# Substitutions in a nanobody against a phage XkdN-like protein

A lone arginine, carried on a loop, stands out among the mostly uncharged residues of this site on a phage XkdN-like protein from Eubacteriales. The binder is a 118-residue nanobody. Structures and outcomes alike come from computation, not from an assay.

Target: MNLAEKLIRIDKEKVKEKETKKIHSKKLSKLLGEPTEITIQELSGKTVNDITQMIFDKKGNRDMSRLYEQNLMCCVEGVVEPNLKDSQLMEHFGAATPKDLAAILFGVESGAIASEISALSGFSGSEEDEIKN

Starting nanobody: QVQLVESGGGLVQAGGSLRLSCVVSGSISRLYIVGWYRQAPGKQRELVAAINIFGTTNYVDSVKGRFTISKDNAKKTVYLQMNSLKPEDTADYFCNLLLGLFGEREVWGQGTQVTVSS

Co-folded model of the target and the binder:
């Protein structure tokens, strides 16, 4: 049976299932005083494309100051536990948006979390080569 | 080791066209974000155009409508088609590869000179 024939036999709703993974959060572990995991999920290609475009300004130039915001949005879409869109959680921490909550809870750790979400989504960018700027 | 090799530069009269190529060699299975940058004498290097793994493009305003970036994933090659060239397009043109979905690693090529005569 070829691949197309195998795919036709699956429930079409199964393609909407998102892979998840638990990862350690250093910042939340420190905050709660115990080893703490968060749950992340894979992102759709559309979500990834939208996030990757955030580093370009209106003139088309790359603006690395937006990398942190990009990492935060990756967490908003990719962290499923804790739920960054939970209104009670946002209210408790005084966050106006899920992105604000991601910044409060994760800060710079958002970069490591975004990398894990990227890898889970099949978009690893790491190569072993030394890179010159 | 990843390397970028640019070609296609040269001398061209104003109003003319050139097509730059950037060949990516080494152990990379996919291109993530590839860009063309340029640096004129006495000026800072600036982005010209970029293309991501989804084919989404970005251009600096001064080249919109004149330049087109494209890629061929099978050949690991990125192209910059430059039409209606102006003397102010004279610069060294560099290919840049941003590795990783969020551009966390960067590789530069050696550059190719484009000279546009009036």

Numbering is sequential along each chain. Each variant is made from the working design, the best nanobody so far, and compared with it.

1. Problem: Does the tyrosine 32 to lysine variant, in CDR1, retain, exceed or fall short of the working design's binding? Solution: It is predicted to fall short. Neither nanobody is placed reliably on the target, so contacts cannot say why.

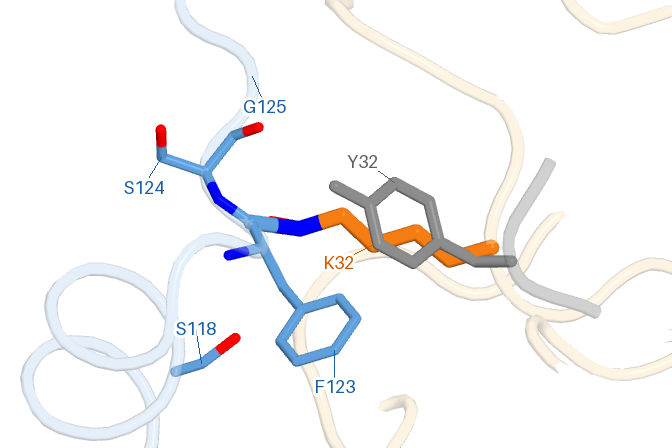
Tyrosine 32 (gray) to lysine (orange), with target Ser118, Phe123, Ser124 and Gly125 (blue). The close-ups each come from a single predicted structure, whose polar contacts are dashed; the description keeps to bonds found in a majority of the models.

2. Problem: Does phenylalanine 54 to histidine, in CDR2, improve binding? Solution: No, predicted binding is worse. There is no dependable structure to explain the loss.

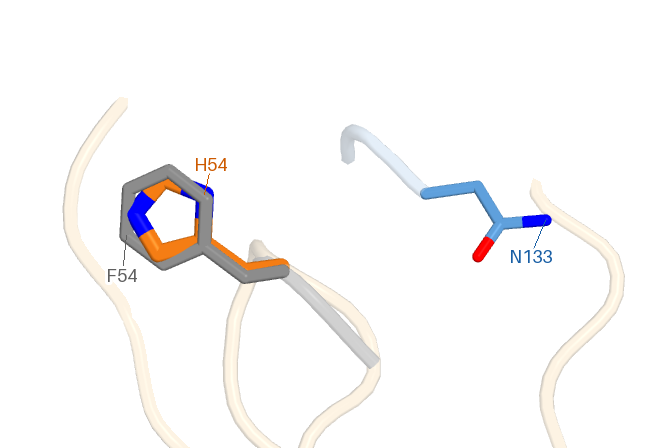
Phenylalanine 54 to histidine, overlaid on the new pose, with target Asn133.

3. Problem: Is binding increased, decreased or unchanged by asparagine 58 to histidine, in CDR2? Solution: Decreased, in the prediction. The binding geometry remains uncertain, and so does the cause.

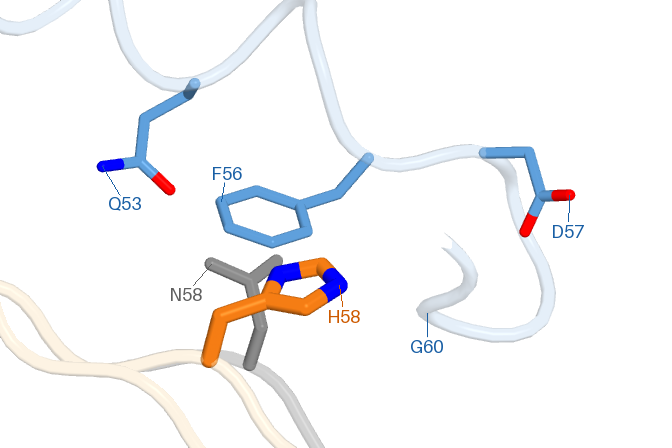
Asparagine 58 to histidine, with target Gln53, Phe56, Asp57 and Gly60.

4. Problem: Does tyrosine 32 to asparagine in CDR1, together with asparagine 96 to tyrosine in CDR3, reduce binding? Solution: Yes, the pair reduces computed binding. No trustworthy contacts are available, and neither substitution can be blamed alone.

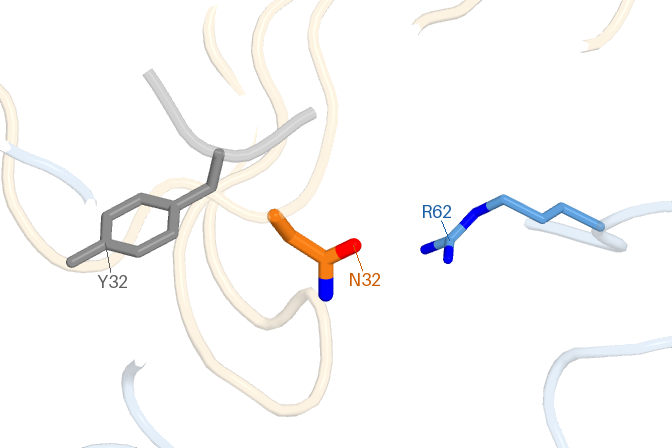
Tyrosine 32 to asparagine, overlaid on the new pose, with target Arg62.

5. Problem: Would the valine 107 to phenylalanine variant, in CDR3, outcompete the working design? Solution: Plausibly not; they are predicted to be evenly matched. Neither settles convincingly on the target, and the starting sequence remains the working design.

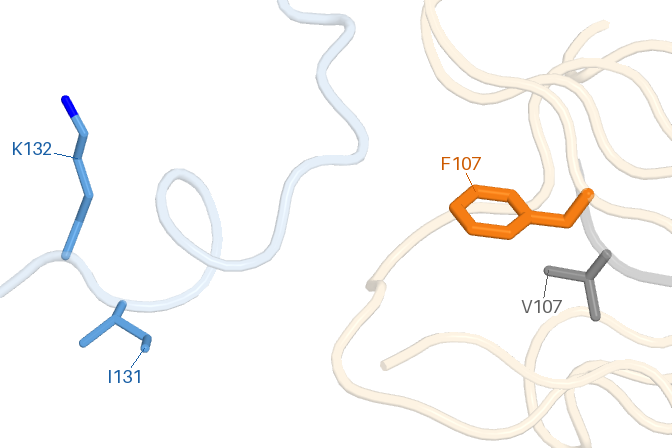
Valine 107 to phenylalanine, with target Ile131 and Lys132.

6. Problem: Is the leucine 101 to methionine variant, in CDR3, a stronger or a weaker binder? Solution: A far stronger one, as modelled. Where leucine gives no reliable placement, Met101 nestles against the target's helical residues Val48, Ile51, Thr52 and Ser118. Its longer, flexible side chain may fit this largely nonpolar patch better than branched leucine. Met101 is carried forward.

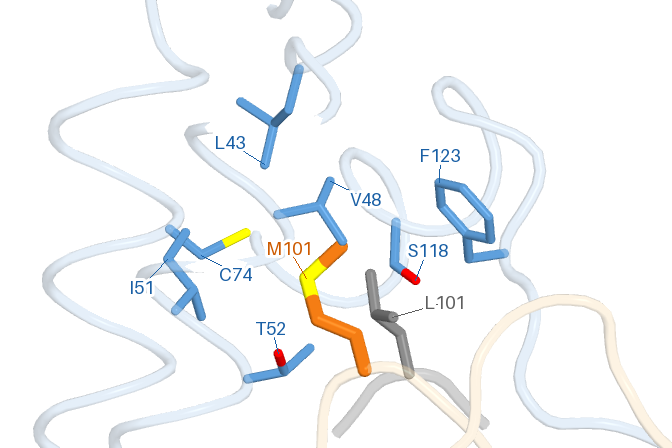
Leucine 101 to methionine, with target residues including Val48, Ile51, Thr52 and Ser118.

7. Problem: Does the phenylalanine 102 to asparagine variant, in CDR3, retain, exceed or fall short of the working design's binding? Solution: It is predicted to exceed it. Phe102 lies against target Leu67, Gln70, Cys74, Ala114 and Ser118. Asn102 instead hydrogen-bonds to target Asn71, Ser115 and the backbone of Gly111, suggesting that a small amide suits these polar groups. The nanobody also shifts. Its Ser29 gains a hydrogen bond to the target's Ser124 backbone, and its Arg30 and Ile53 meet target Gly125 and Phe123, respectively. Meanwhile its Leu31 leaves target Thr52, and its Met101 leaves target Val48. Asn102 is kept.

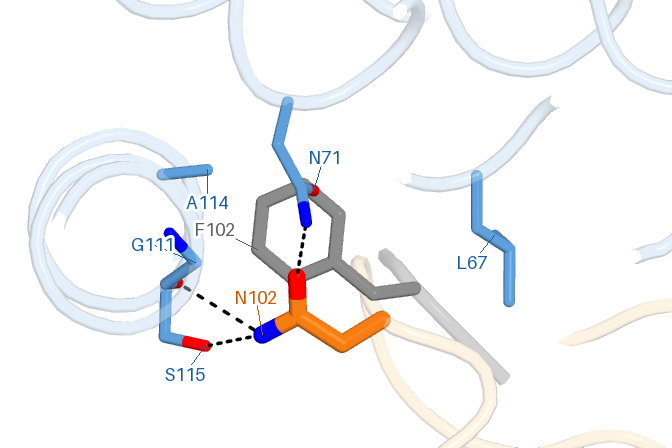
Phenylalanine 102 to asparagine, overlaid on the new pose, with target residues including Asn71, Gly111 and Ser115.

8. Problem: Does arginine 30 to tyrosine, in CDR1, improve binding? Solution: No, predicted binding is far worse. Arg30 touches target Gly125 and forms a salt bridge with target Glu130. Neutral tyrosine cannot replace that charge pairing, which may explain the loss, though the variant's own contacts are too uncertain to read.

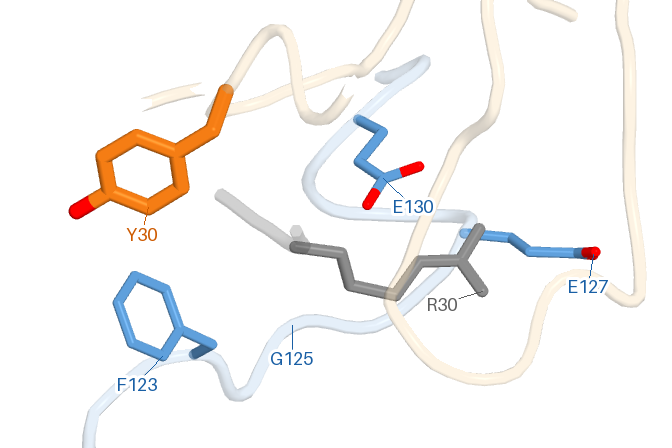
Arginine 30 to tyrosine, overlaid on the earlier pose, with target Phe123, Gly125, Glu127 and Glu130.

9. Problem: Is binding increased, decreased or unchanged by phenylalanine 54 to leucine? Solution: Greatly decreased, in the prediction. Phe54 rests on target Gly45, Val48, Asn49 and Phe123, whereas the leucine variant has no well-defined position. Being nonpolar is apparently not enough, and the broad, flat ring may be needed to cover this surface.

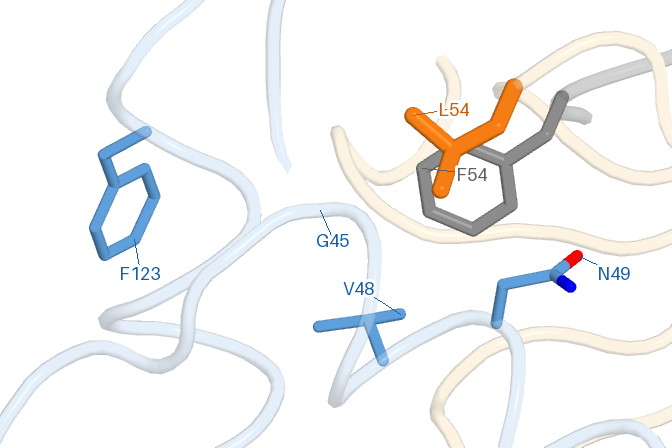
Phenylalanine 54 to leucine, with target Gly45, Val48, Asn49 and Phe123.

10. Problem: Does serine 27 to aspartate in CDR1, together with glycine 103 to tryptophan in CDR3, reduce binding? Solution: No, the pair increases computed binding. Gly103 only grazes target Leu67, while Trp103 spreads over target Thr52, Ile55 and Met64 and hydrogen-bonds to Gln70. Ser27 shares a backbone hydrogen bond with target Glu130, but Asp27 finds no lasting partner. Elsewhere, binder Met101 gains contact with target Ser115, while binder Ser29, Ile33 and Leu98 lose their respective contacts with target Ser124, Ile55 and Met64. Tryptophan's large ring plausibly outweighs these losses, but neither substitution is tested alone. Both are carried forward.

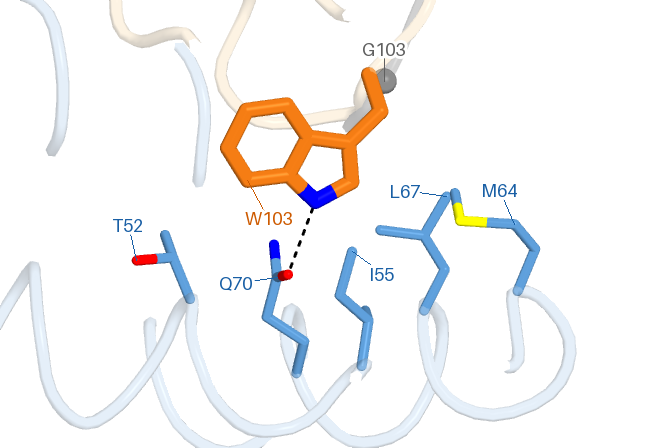
Glycine 103 to tryptophan, with target Thr52, Ile55, Met64, Leu67 and Gln70.

11. Problem: Would the asparagine 102 to phenylalanine variant outcompete the working design? Solution: No, it is expected to lose by a wide margin. The ring touches target Leu67, Asn71, Ala114 and Ser115 but cannot make asparagine's side-chain hydrogen bonds. Binder Met101 also loses contact with target Thr52, Ala114 and Ser115, so the added bulk probably disturbs its neighbour.

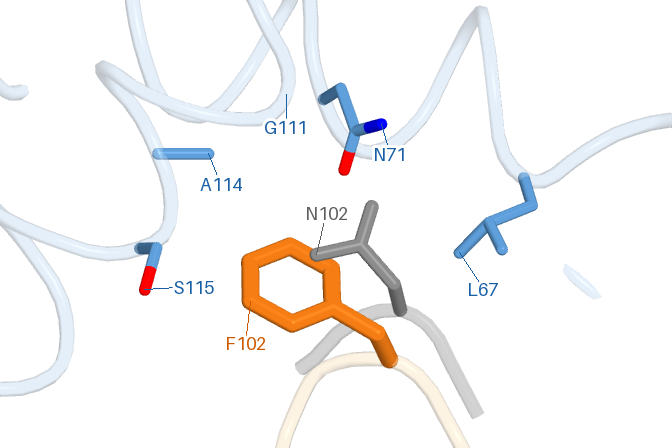
Asparagine 102 to phenylalanine, with target Leu67, Asn71, Gly111, Ala114 and Ser115.

12. Problem: Is the arginine 105 to lysine variant, in CDR3, a stronger or a weaker binder? Solution: Neither; modelled binding is about the same. Both side chains are positive and lack a persistent target contact, which probably explains the tolerance. Arg105 stays.

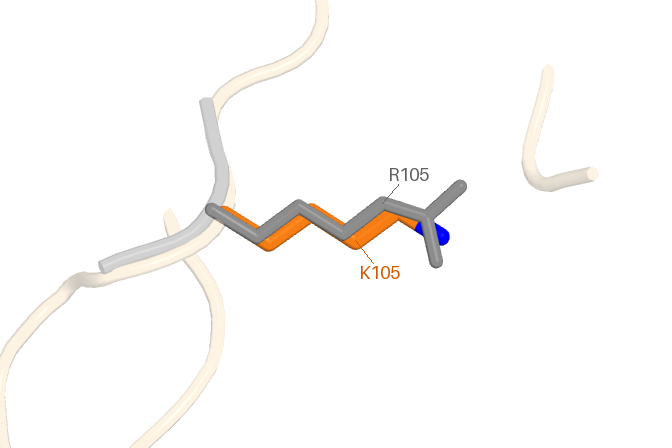
Arginine 105 to lysine, with no target residue near enough to draw.

13. Problem: Does the phenylalanine 54 to asparagine variant retain, exceed or fall short of the working design's binding? Solution: It is predicted to fall far short. The nanobody can no longer be placed with confidence. A small polar side chain presumably cannot reproduce the ring's fit against target Gly45, Val48, Asn49 and Phe123.

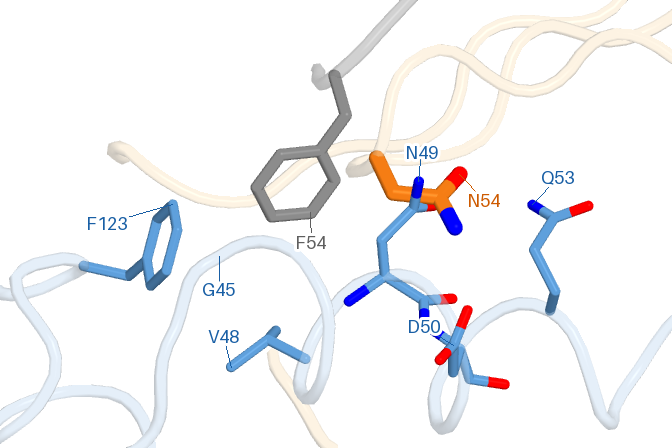
Phenylalanine 54 to asparagine, overlaid on the earlier pose, with target residues including Gly45, Val48, Asn49 and Phe123.

14. Problem: Does methionine 101 to leucine, together with asparagine 102 to phenylalanine, improve binding? Solution: No, predicted binding is far worse. Leu101 keeps the backbone hydrogen bond to target Gln70 and the contacts with Ala114 and Ser118, but not those with Thr52, Cys74 and Ser115. Phe102 leans on target Leu67, Asn71, Gly111 and Ser115 without hydrogen bonding. Since Phe102 alone causes a large loss, leucine's share is unclear.

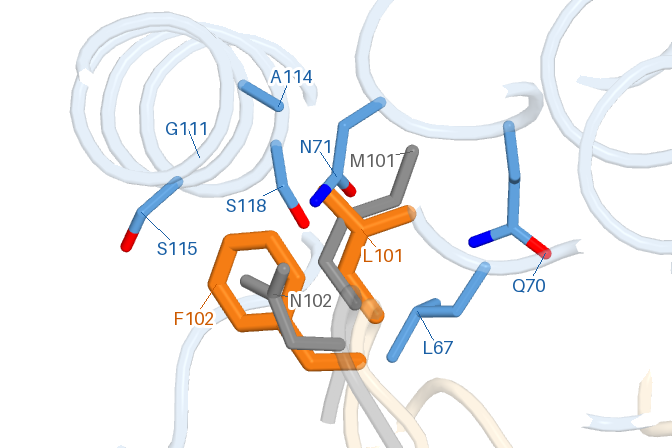
Methionine 101 to leucine and asparagine 102 to phenylalanine, with target residues including Gln70, Asn71, Ala114 and Ser115.

15. Problem: Is binding increased, decreased or unchanged by threonine 56 to serine, in CDR2? Solution: Essentially unchanged, in the prediction. Serine keeps threonine's hydrogen bond to target Asn49 and gives up its contact with target Gln53, suggesting that the hydroxyl matters more than the methyl group. Thr56 stays.

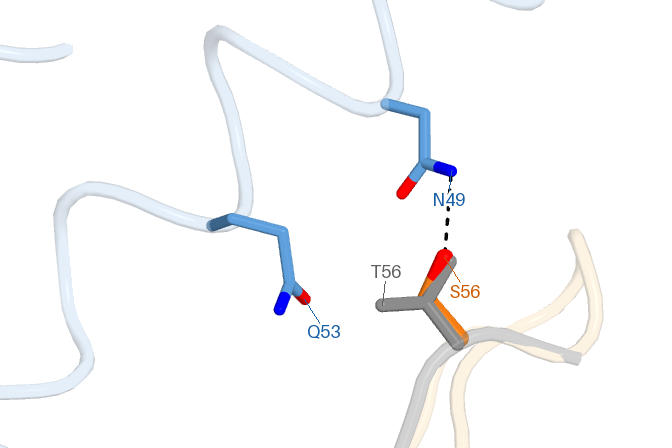
Threonine 56 to serine, with target Asn49 and Gln53.

16. Problem: Does threonine 56 to asparagine reduce binding? Solution: Yes, it reduces computed binding. Asn56 keeps the contact with target Gln53 but loses the hydrogen bond to target Asn49. Set beside serine, this points to that bond as the useful interaction.

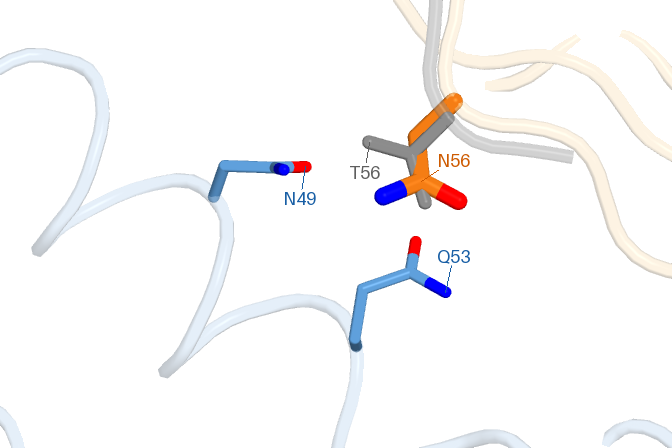
Threonine 56 to asparagine, with target Asn49 and Gln53.

The best design overall is variant 10, combining serine 27 to aspartate, leucine 101 to methionine, phenylalanine 102 to asparagine and glycine 103 to tryptophan. Its interface is confidently modelled, and it is predicted to bind far better than the starting nanobody.

Final nanobody: QVQLVESGGGLVQAGGSLRLSCVVSGDISRLYIVGWYRQAPGKQRELVAAINIFGTTNYVDSVKGRFTISKDNAKKTVYLQMNSLKPEDTADYFCNLLLGMNWEREVWGQGTQVTVSS

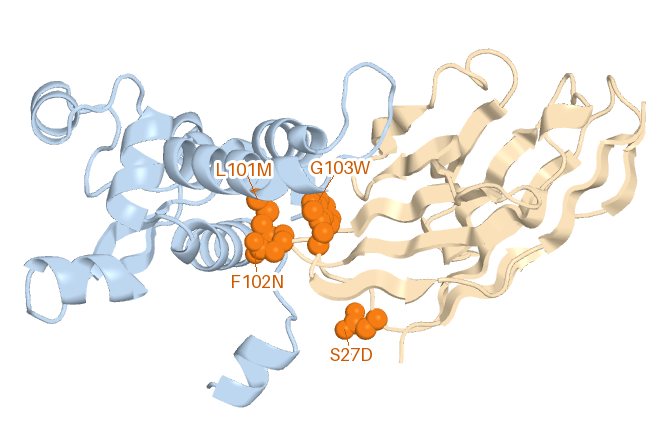
The final complex, with the target pale blue, the nanobody pale orange and the substituted side chains as orange spheres.

Against this target, the predictions favor a CDR3 that mixes nonpolar contact with hydrogen bonding. That means flexible methionine at 101 against the target's helices, a small amide at 102 for target Asn71, Gly111 and Ser115, and probably tryptophan at 103 over target Thr52, Ile55 and Met64. In CDR2, they favor phenylalanine at 54 against target Val48 and Phe123, and a small hydroxyl side chain at 56 for target Asn49.

In the final model, binder Asn58 hydrogen-bonds to target Gln53 and joins binder Ile33, Leu47 and Ala50 around target Phe56. The site's lone arginine, Arg62, forms hydrogen bonds with binder Tyr37 and Asn96 and a salt bridge with binder Glu106, though no variant isolates their value.

The predictions disfavor phenylalanine at binder position 102, leucine or asparagine at 54, and asparagine at 56. They also disfavor tyrosine at 30, although the final Arg30 touches target Ser126 and lacks its earlier salt bridge. Lysine at 32 and histidine at 54 or 58 fare worse too, but are tried only where the binding geometry is uncertain.